Editing a minibinder against catechol 2,3-dioxygenase

The target is a catechol 2,3-dioxygenase from Micromonosporaceae, possibly a single domain of it. Enzymes of this kind open the aromatic ring of catechols.

Target sequence: MAVQLNHTIVHTRDKRRSAQFLVQLLGLAQPTEYGPFLVVHVANDVSLDFVDDPGTIQPQHYAFLVTEKEFDQIFERIKAQGLTYWADPFHRRPGRINTNDGGRGVYWADPDGHNLEIITRPYGG

The binder is a 63-residue minibinder that meets the target through two helices.

Starting sequence: SEEEVRRAQREQRRAMRELMRAYKRWKAAGPGASEEIKRDYRRAIQNFTQARNRLIQAKRRAQ

A model of the two together, with the target as the first chain:
């Protein structure tokens, strides 16, 4: 694969809270600073660049491919924090996970209402 | 080209300086920041994003 996503900006009301929320749940390294951004690294040299935004935050969707073991660890942390989670992106099936595409998937919200998702297998659509 | 990459680098550095200035101004104004200050900061984010994207594109063309 020649084209790779390198980074995306995550707009937030409080970049420190939002970045910590993500790294704690996913088990990622602590964010690093780059100008007004807090940078969270995931695999493949991809980063999520968290920035404080005084405007209206438009909810986005961020999905992460994880191993089955990582799924177990992350899901346990989601439950331990008492977070609401859903089997679907439209939040119609609360308190469940899905087994779409032969793996597992689950959704939850970050502090600004962004939709977060982990999956153990890429899905076809 | 190498010239295109250097130009894009200068533009990105300038955009970062403007973004840091707007960010610091917004933070210094606090919760009562004017709509102008907030808009200037949001615009600076957009300008930096565009400059960073142009630099990435220029580097790809130079390969």
């Amino acid at each position: 694969m020649a084209v790779q996503l390198n980074h995306t900006i995550v707009h937030t009301r409080d970049k420190r809270r939002s970045a910590q929320f993500l790294v704690q749940l996913l088990g990622l390294a602590q964010p690093t600073e780059y100008g007004p951004f807090l940078v969270v690294h995931v695999a493949n040299d991809v980063s999520l660049d968290f920035v404080d935004d005084p405007g209206t935050i438009q909810p986005q969707h961020y999905a992460f491919l994880v191993t089955e073991k990582e799924f177990d660890q992350i899901f346990e942390r989601i439950k331990a924090q008492g977070l609401t989670y859903w089997a679907d992106p439209f939040h119609r099936r609360p308190g469940r996970i899905n087994t779409n595409d032969g793996g597992r998937g689950v959704y939850w919200a970050d502090p600004d209402g962004h939709n977060l998702e982990i999956i153990t297998r890429p899905y076809g659509g | 080209s190498e010239e295109e990459v250097r130009r894009a680098q200068r533009e990105q550095r300038r955009a970062m300086r403007e973004l840091m200035r707007a960010y610091k101004r917004w933070k210094a104004a606090g919760p009562g920041a004017s709509e102008e200050i907030k808009r200037d900061y949001r615009r600076a984010i957009q300008n930096f994003t565009q400059a960073r994207n142009r630099l990435i594109q220029a580097k790809r063309r130079a390969q």

The site on the target includes strand residues His7, Ile9, Tyr34, Phe37, Asp49, Val51 and Asp52, loop residues Gly35, Pro36 and Asp53 to Thr56, and Lys15 in a helix. Nothing here is measured: every structure and every effect on binding is a model's prediction.

Each round edits the best design so far and is compared with it. Edited residues are the binder's, and the residues they contact are the target's.

1. Problem: Gln12, in helix 1, hydrogen-bonds to Tyr34. Is Gln12→Lys worth making? Solution: Not for binding; no real change is expected. Lys12 only grazes Tyr34, and the binder's Ile45 loses its packing on Val51, so neither original contact seems decisive. Gln12 stays.

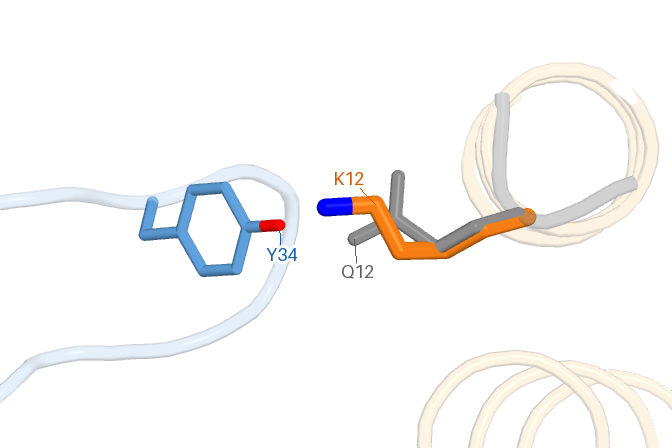
Gln12→Lys beside the target's Tyr34, with the old side chain gray, the new one orange and target residues blue. In every panel, a dashed line is a polar contact in that particular model; some don't hold up in repeat predictions, and the text doesn't count them.

2. Problem: In helix 1, Met16 packs on Tyr34, Gly35 and Pro36, while Tyr23 rests on Pro36 and hydrogen-bonds to Lys15. In helix 2, Ile45 touches Val51. How is binding affected by Met16→Lys, Tyr23→Trp and Ile45→Met together? Solution: Very negatively, by prediction. The model cannot place the binder reliably. A charge on a largely nonpolar patch may contribute, but no edit can be singled out. All are dropped.

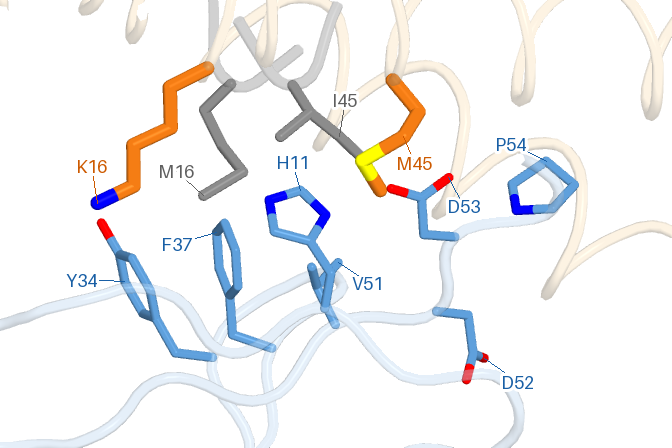
Ile45→Met and Met16→Lys, with target residues including Tyr34, Phe37 and Val51.

3. Problem: In helix 1, Leu19 lies against Pro36 and Phe37, and Met20 against Gly35 and Pro36. Lys38, in helix 2, touches Pro54. How would you characterise the impact of Leu19→Val, Met20→Leu and Lys38→Arg on the bound state? Solution: It is predicted to be destabilised, and the pose becomes uncertain. Each edit preserves chemical class, so shape may matter around these prolines. None is kept.

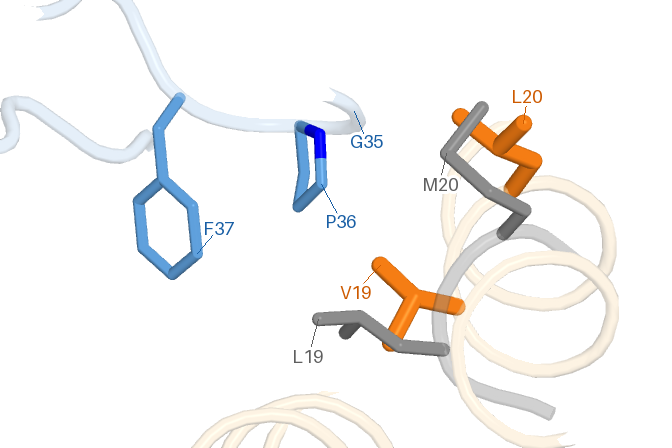
Leu19→Val and Met20→Leu near the target's Gly35, Pro36 and Phe37.

4. Problem: Tyr23 contacts Lys15 and Pro36, and Pro31, in the binder's loop, has no steady partner. Tyr41, in helix 2, packs on Asp52 and Pro54 and hydrogen-bonds to the Asp52 backbone. Does a variant with Tyr23→Asp, Pro31→Arg and Tyr41→Phe retain less affinity? Solution: No, it is predicted to hold more, and all three edits carry forward. Asp23 only brushes Pro36, and Phe41 packs on Asp53 and Pro54. Arg31 hydrogen-bonds to the backbones of Arg13 and Asp53. The binder's Arg42 trades Pro54 packing for a hydrogen bond to the Thr56 backbone, and its Ile45 reaches Phe37. The new bonds may outweigh like charges meeting (Arg31 near the target's Arg13, the binder's Lys27 near the target's Lys15), but credit cannot be divided.

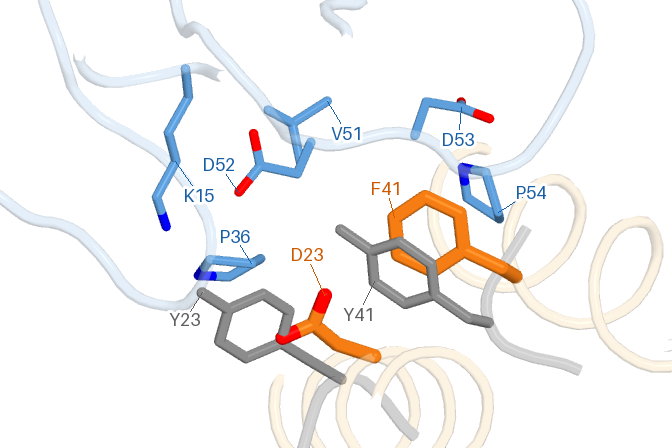
Tyr41→Phe and Tyr23→Asp, with the target's Lys15, Pro36 and Val51 to Pro54.

5. Problem: Ile45 now packs on Phe37 and Val51. Is Ile45→Met worthwhile alone? Solution: Probably not; binding is predicted to fall. Met45 keeps both partners and the binder's Lys27 gains packing on Asp52, but its Met20 leaves Pro36 and its Arg42 loses Asp53 and Thr56. The longer side chain may shift how the helices sit. Ile45 stays.

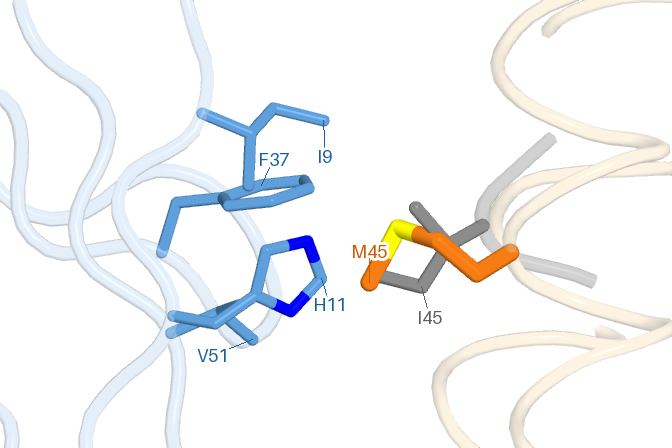
Ile45→Met among the target's Ile9, His11, Phe37 and Val51.

6. Problem: Gln12 still hydrogen-bonds to Tyr34. How does Gln12→Lys affect binding in the current design? Solution: Hardly at all, the model predicts. Lysine, also a hydrogen-bond donor, takes over the bond, while the binder's Ile45 slips off Phe37. The edit is not kept.

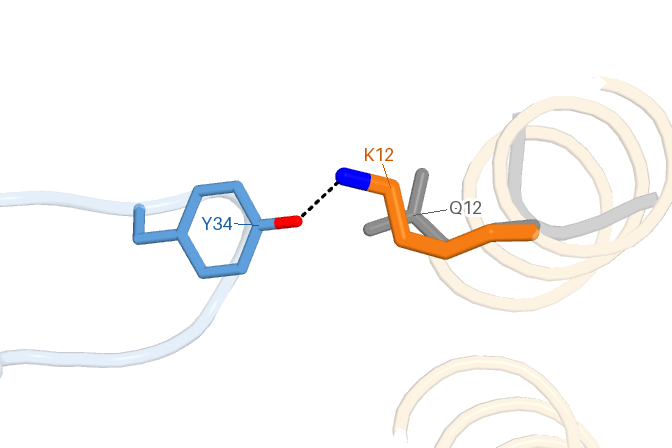
Gln12→Lys next to the target's Tyr34.

7. Problem: Phe48, in helix 2, packs against the rings of Tyr34 and Phe37. What does Phe48→Glu do to the bound state? Solution: It is predicted to stabilise it, and the edit carries forward. Glu48 scarcely meets either ring. The binder's Ile45 exchanges Phe37 for Ile9, and its Arg42 loses packing on Asp53. Removing bulk may let the helix settle, though the contacts do not really explain the gain.

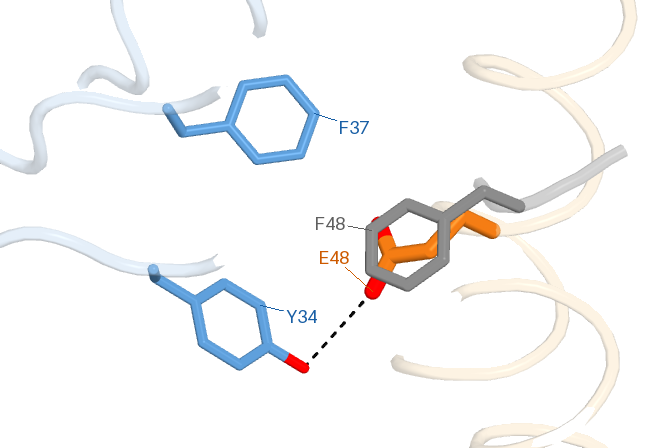
Phe48→Glu beside the target's Tyr34 and Phe37.

8. Problem: Asn53, in helix 2, lightly touches His7. Does the Asn53→Gln variant retain less affinity? Solution: No, it is expected to retain about the same. Gln53 only skims Gln4, Asn6 and His7, apparently too loosely to matter. Asn53 stays.

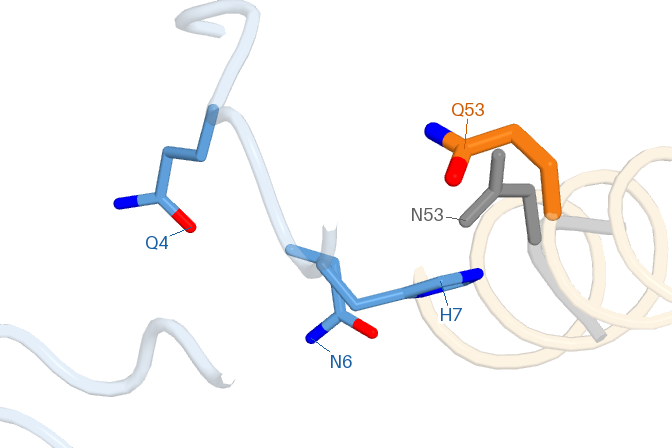
Asn53→Gln near the target's Gln4, Asn6 and His7.

9. Problem: Met16 covers Tyr34 to Pro36, Lys38 touches Pro54, and Ile45 packs on Ile9. Are Met16→Ile, Lys38→Asn and Ile45→Met worth making together? Solution: Probably not; predicted binding falls sharply, and no dependable pose emerges. Ile45→Met was unfavorable alone, and the other edits may add to the loss by shortening side chains that reach the target. All are discarded.

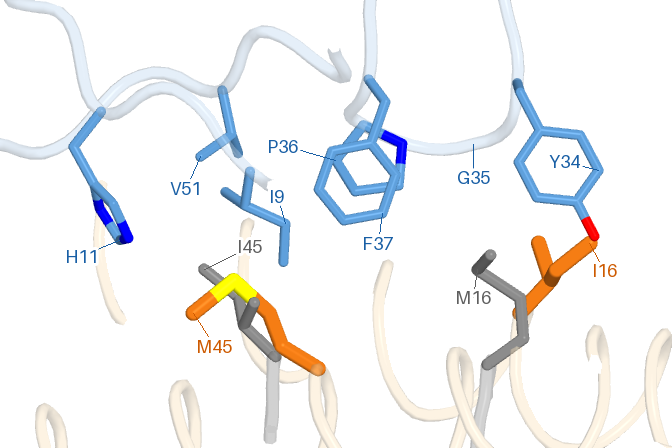
Ile45→Met and Met16→Ile, with target residues including Ile9, Tyr34, Pro36 and Val51.

10. Problem: Thr49, in helix 2, now packs on His7. How is binding affected by Thr49→Ser? Solution: Positively, according to the model, and the edit carries forward. Ser49 hydrogen-bonds to His7, the binder's Glu48 settles onto Tyr34, and its Arg60 hydrogen-bonds to Gln4. Losing the methyl group plausibly lets the hydroxyl find a better angle to the histidine.

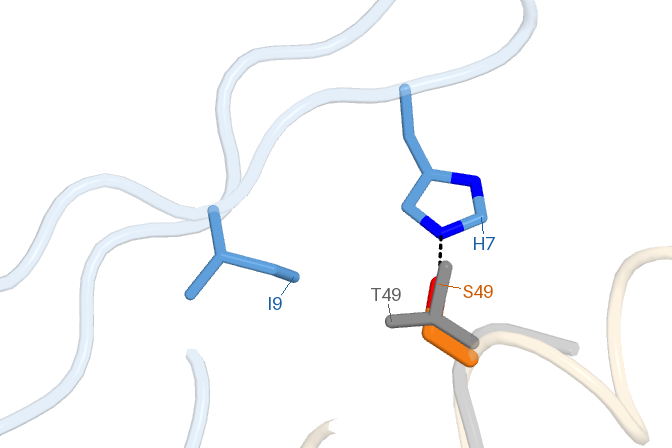
Thr49→Ser beside the target's His7 and Ile9.

11. Problem: Gln12 keeps its hydrogen bond to Tyr34. With Glu48 and Ser49 in the binder, how would you characterise the impact of Gln12→Lys? Solution: The predicted bound state is essentially unaltered. Lys12 makes the same bond, suggesting that either long polar side chain serves. Gln12 remains.

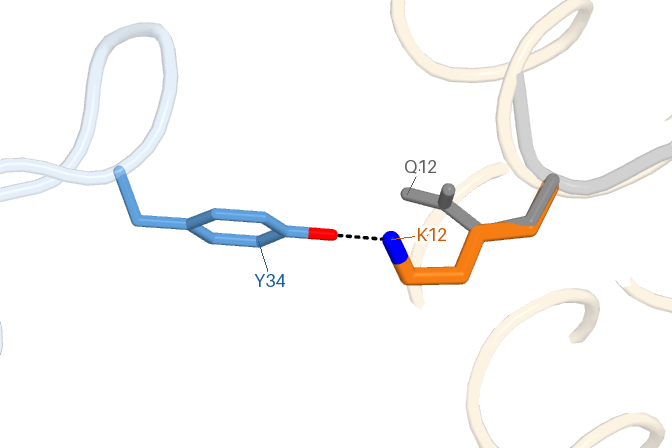
Gln12→Lys with the target's Tyr34.

12. Problem: Arg52, in helix 2, packs on His7 and Tyr34 and forms a salt bridge with Asp49. Does the Arg52→Met variant retain less affinity? Solution: Yes, far less is predicted. Met52 keeps only Tyr34. The binder's Phe41 gains packing on Asp52, but its Ile45, Glu48 and Ser49 lose Ile9, Tyr34 and His7 respectively. Methionine cannot form the salt bridge, which probably anchors this stretch of helix. Arg52 stays.

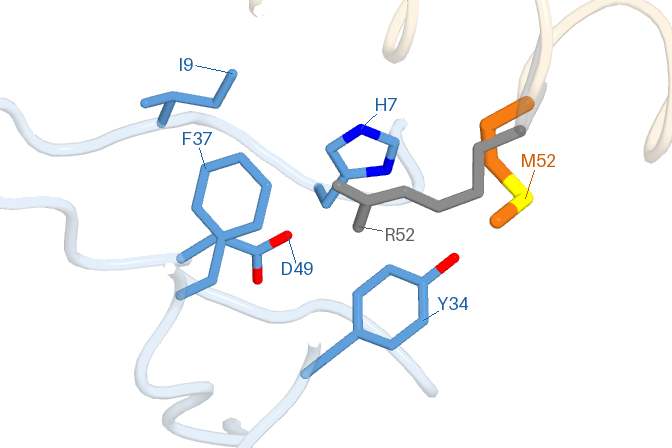
Arg52→Met with target residues including His7, Tyr34 and Asp49.

13. Problem: Arg43, in helix 2, has no lasting contact with the target. Is Arg43→Gln worth it? Solution: Not for binding; little change is expected. Gln43 finds no partner either, so this charge seems dispensable. The edit is set aside.

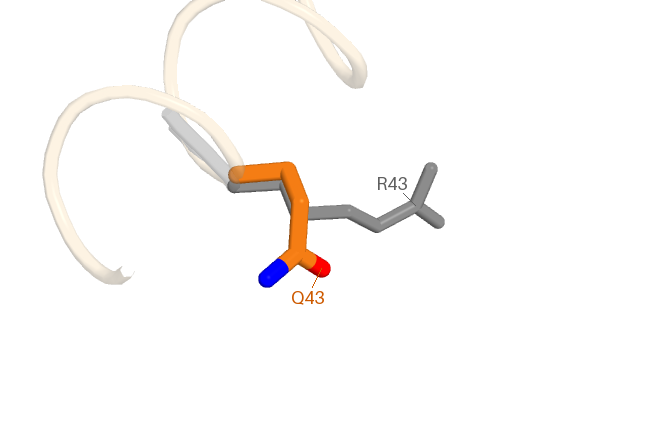
Arg43→Gln, with no target residue close enough to draw.

14. Problem: Ala29, in helix 1, makes no steady target contact. How is binding affected by Ala29→Glu? Solution: It isn't, really, in the prediction. Glu29 also stays clear of the target, which likely explains the tolerance. Ala29 is retained.

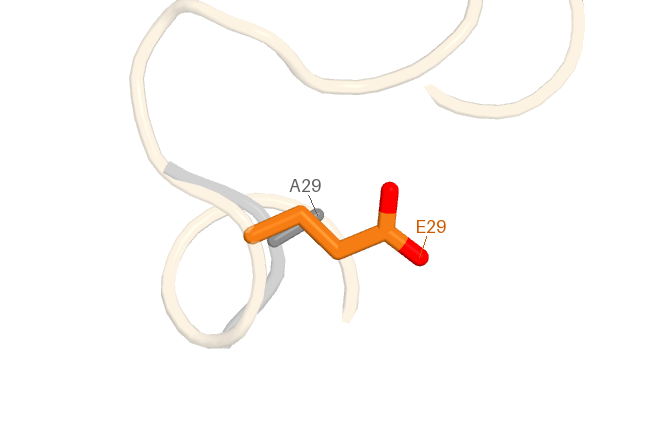
Ala29→Glu, with no target residue near enough to show.

15. Problem: Lys38 touches Pro54, Arg52 engages His7, Tyr34 and Asp49, and Asn53 grazes Asn6 and His7. What is the impact of Lys38→Leu, Arg52→Lys and Asn53→Gln on the bound state? Solution: It is predicted to be strongly destabilised. Leu38 and Gln53 keep the old contacts, and Lys52 keeps the packing but not the salt bridge. The binder's Arg31 loses its Arg13 packing and Asp53 bond, and its Phe41 leaves Pro54. Positive charge alone may not replace arginine's reach and forked tip, though that edit is not isolated. None is kept.

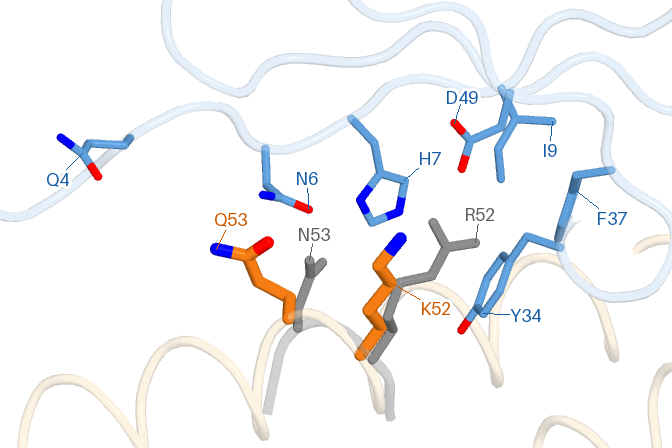
Arg52→Lys and Asn53→Gln, with target residues including Asn6, His7, Tyr34 and Asp49.

16. Problem: In helix 2, Arg52 bridges to Asp49 and lies on His7 and Tyr34, Asn53 skims Asn6 and His7, and Arg61 has no steady partner. Does a variant with Arg52→Tyr, Asn53→Phe and Arg61→Lys retain less affinity? Solution: Yes, much less is expected, and the binder's placement becomes unreliable. Tyrosine's inability to form the salt bridge is a likely cause, although the other edits may contribute. All are dropped.

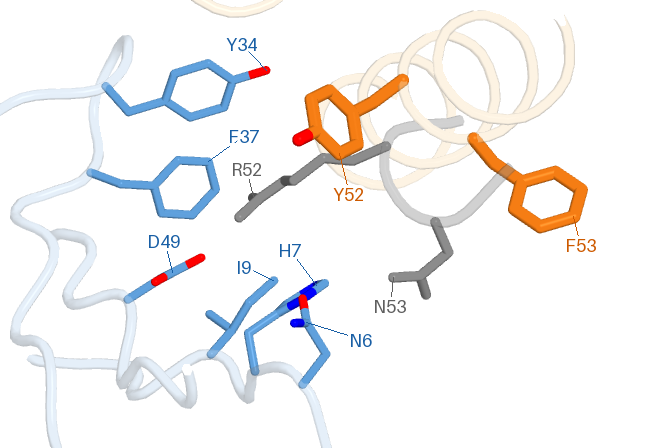
Arg52→Tyr and Asn53→Phe, with target residues including Asn6, His7, Tyr34 and Asp49.

The best design overall comes from round 10 and carries Tyr23→Asp, Pro31→Arg, Tyr41→Phe, Phe48→Glu and Thr49→Ser. It is predicted to bind far better than the starting design, with a confidently modelled interface.

Final sequence: SEEEVRRAQREQRRAMRELMRADKRWKAAGRGASEEIKRDFRRAIQNESQARNRLIQAKRRAQ

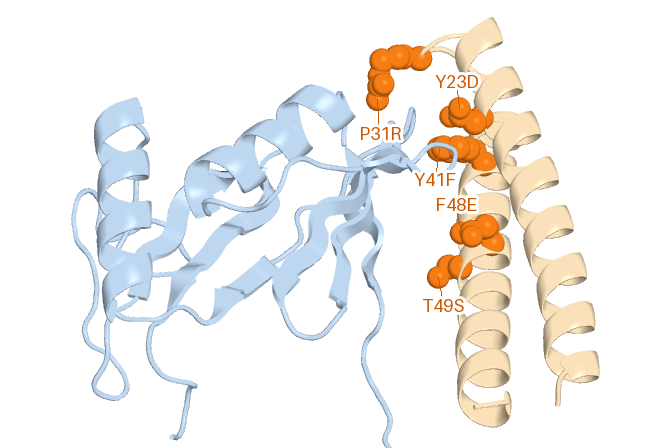
The whole final complex, with the target pale blue, the binder pale orange and side chains that differ from the start as orange spheres.

What does this target want from a binder? The predictions most clearly favor arginine at binder position 52, paired with the target's Asp49 and lying against His7 and Tyr34. Nearby on the binder they favor a small hydroxyl at 49 for the target's His7, and isoleucine at 45 against Ile9 and Val51. At 48 they favor glutamate over phenylalanine, and in the final model it hydrogen-bonds to the target's Tyr34.

The binder's Met16, Leu19 and Met20 cover the target's Tyr34 to Phe37, while its Trp26, Lys38 and Phe41 surround Pro54. Its Arg31 hydrogen-bonds to the target's Asp53 backbone, and its Arg42 forms a salt bridge with that residue. None of these was edited alone, and Asp23, Arg31 and Phe41 are favored only as a set.

The predictions argue against replacing the binder's Arg52 or putting methionine at 45 and, less directly, against reshaping its nonpolar residues at 16, 19 and 20. Binder positions 12, 29, 43 and 53 tolerate Lys, Glu, Gln and Gln respectively, with no predicted gain.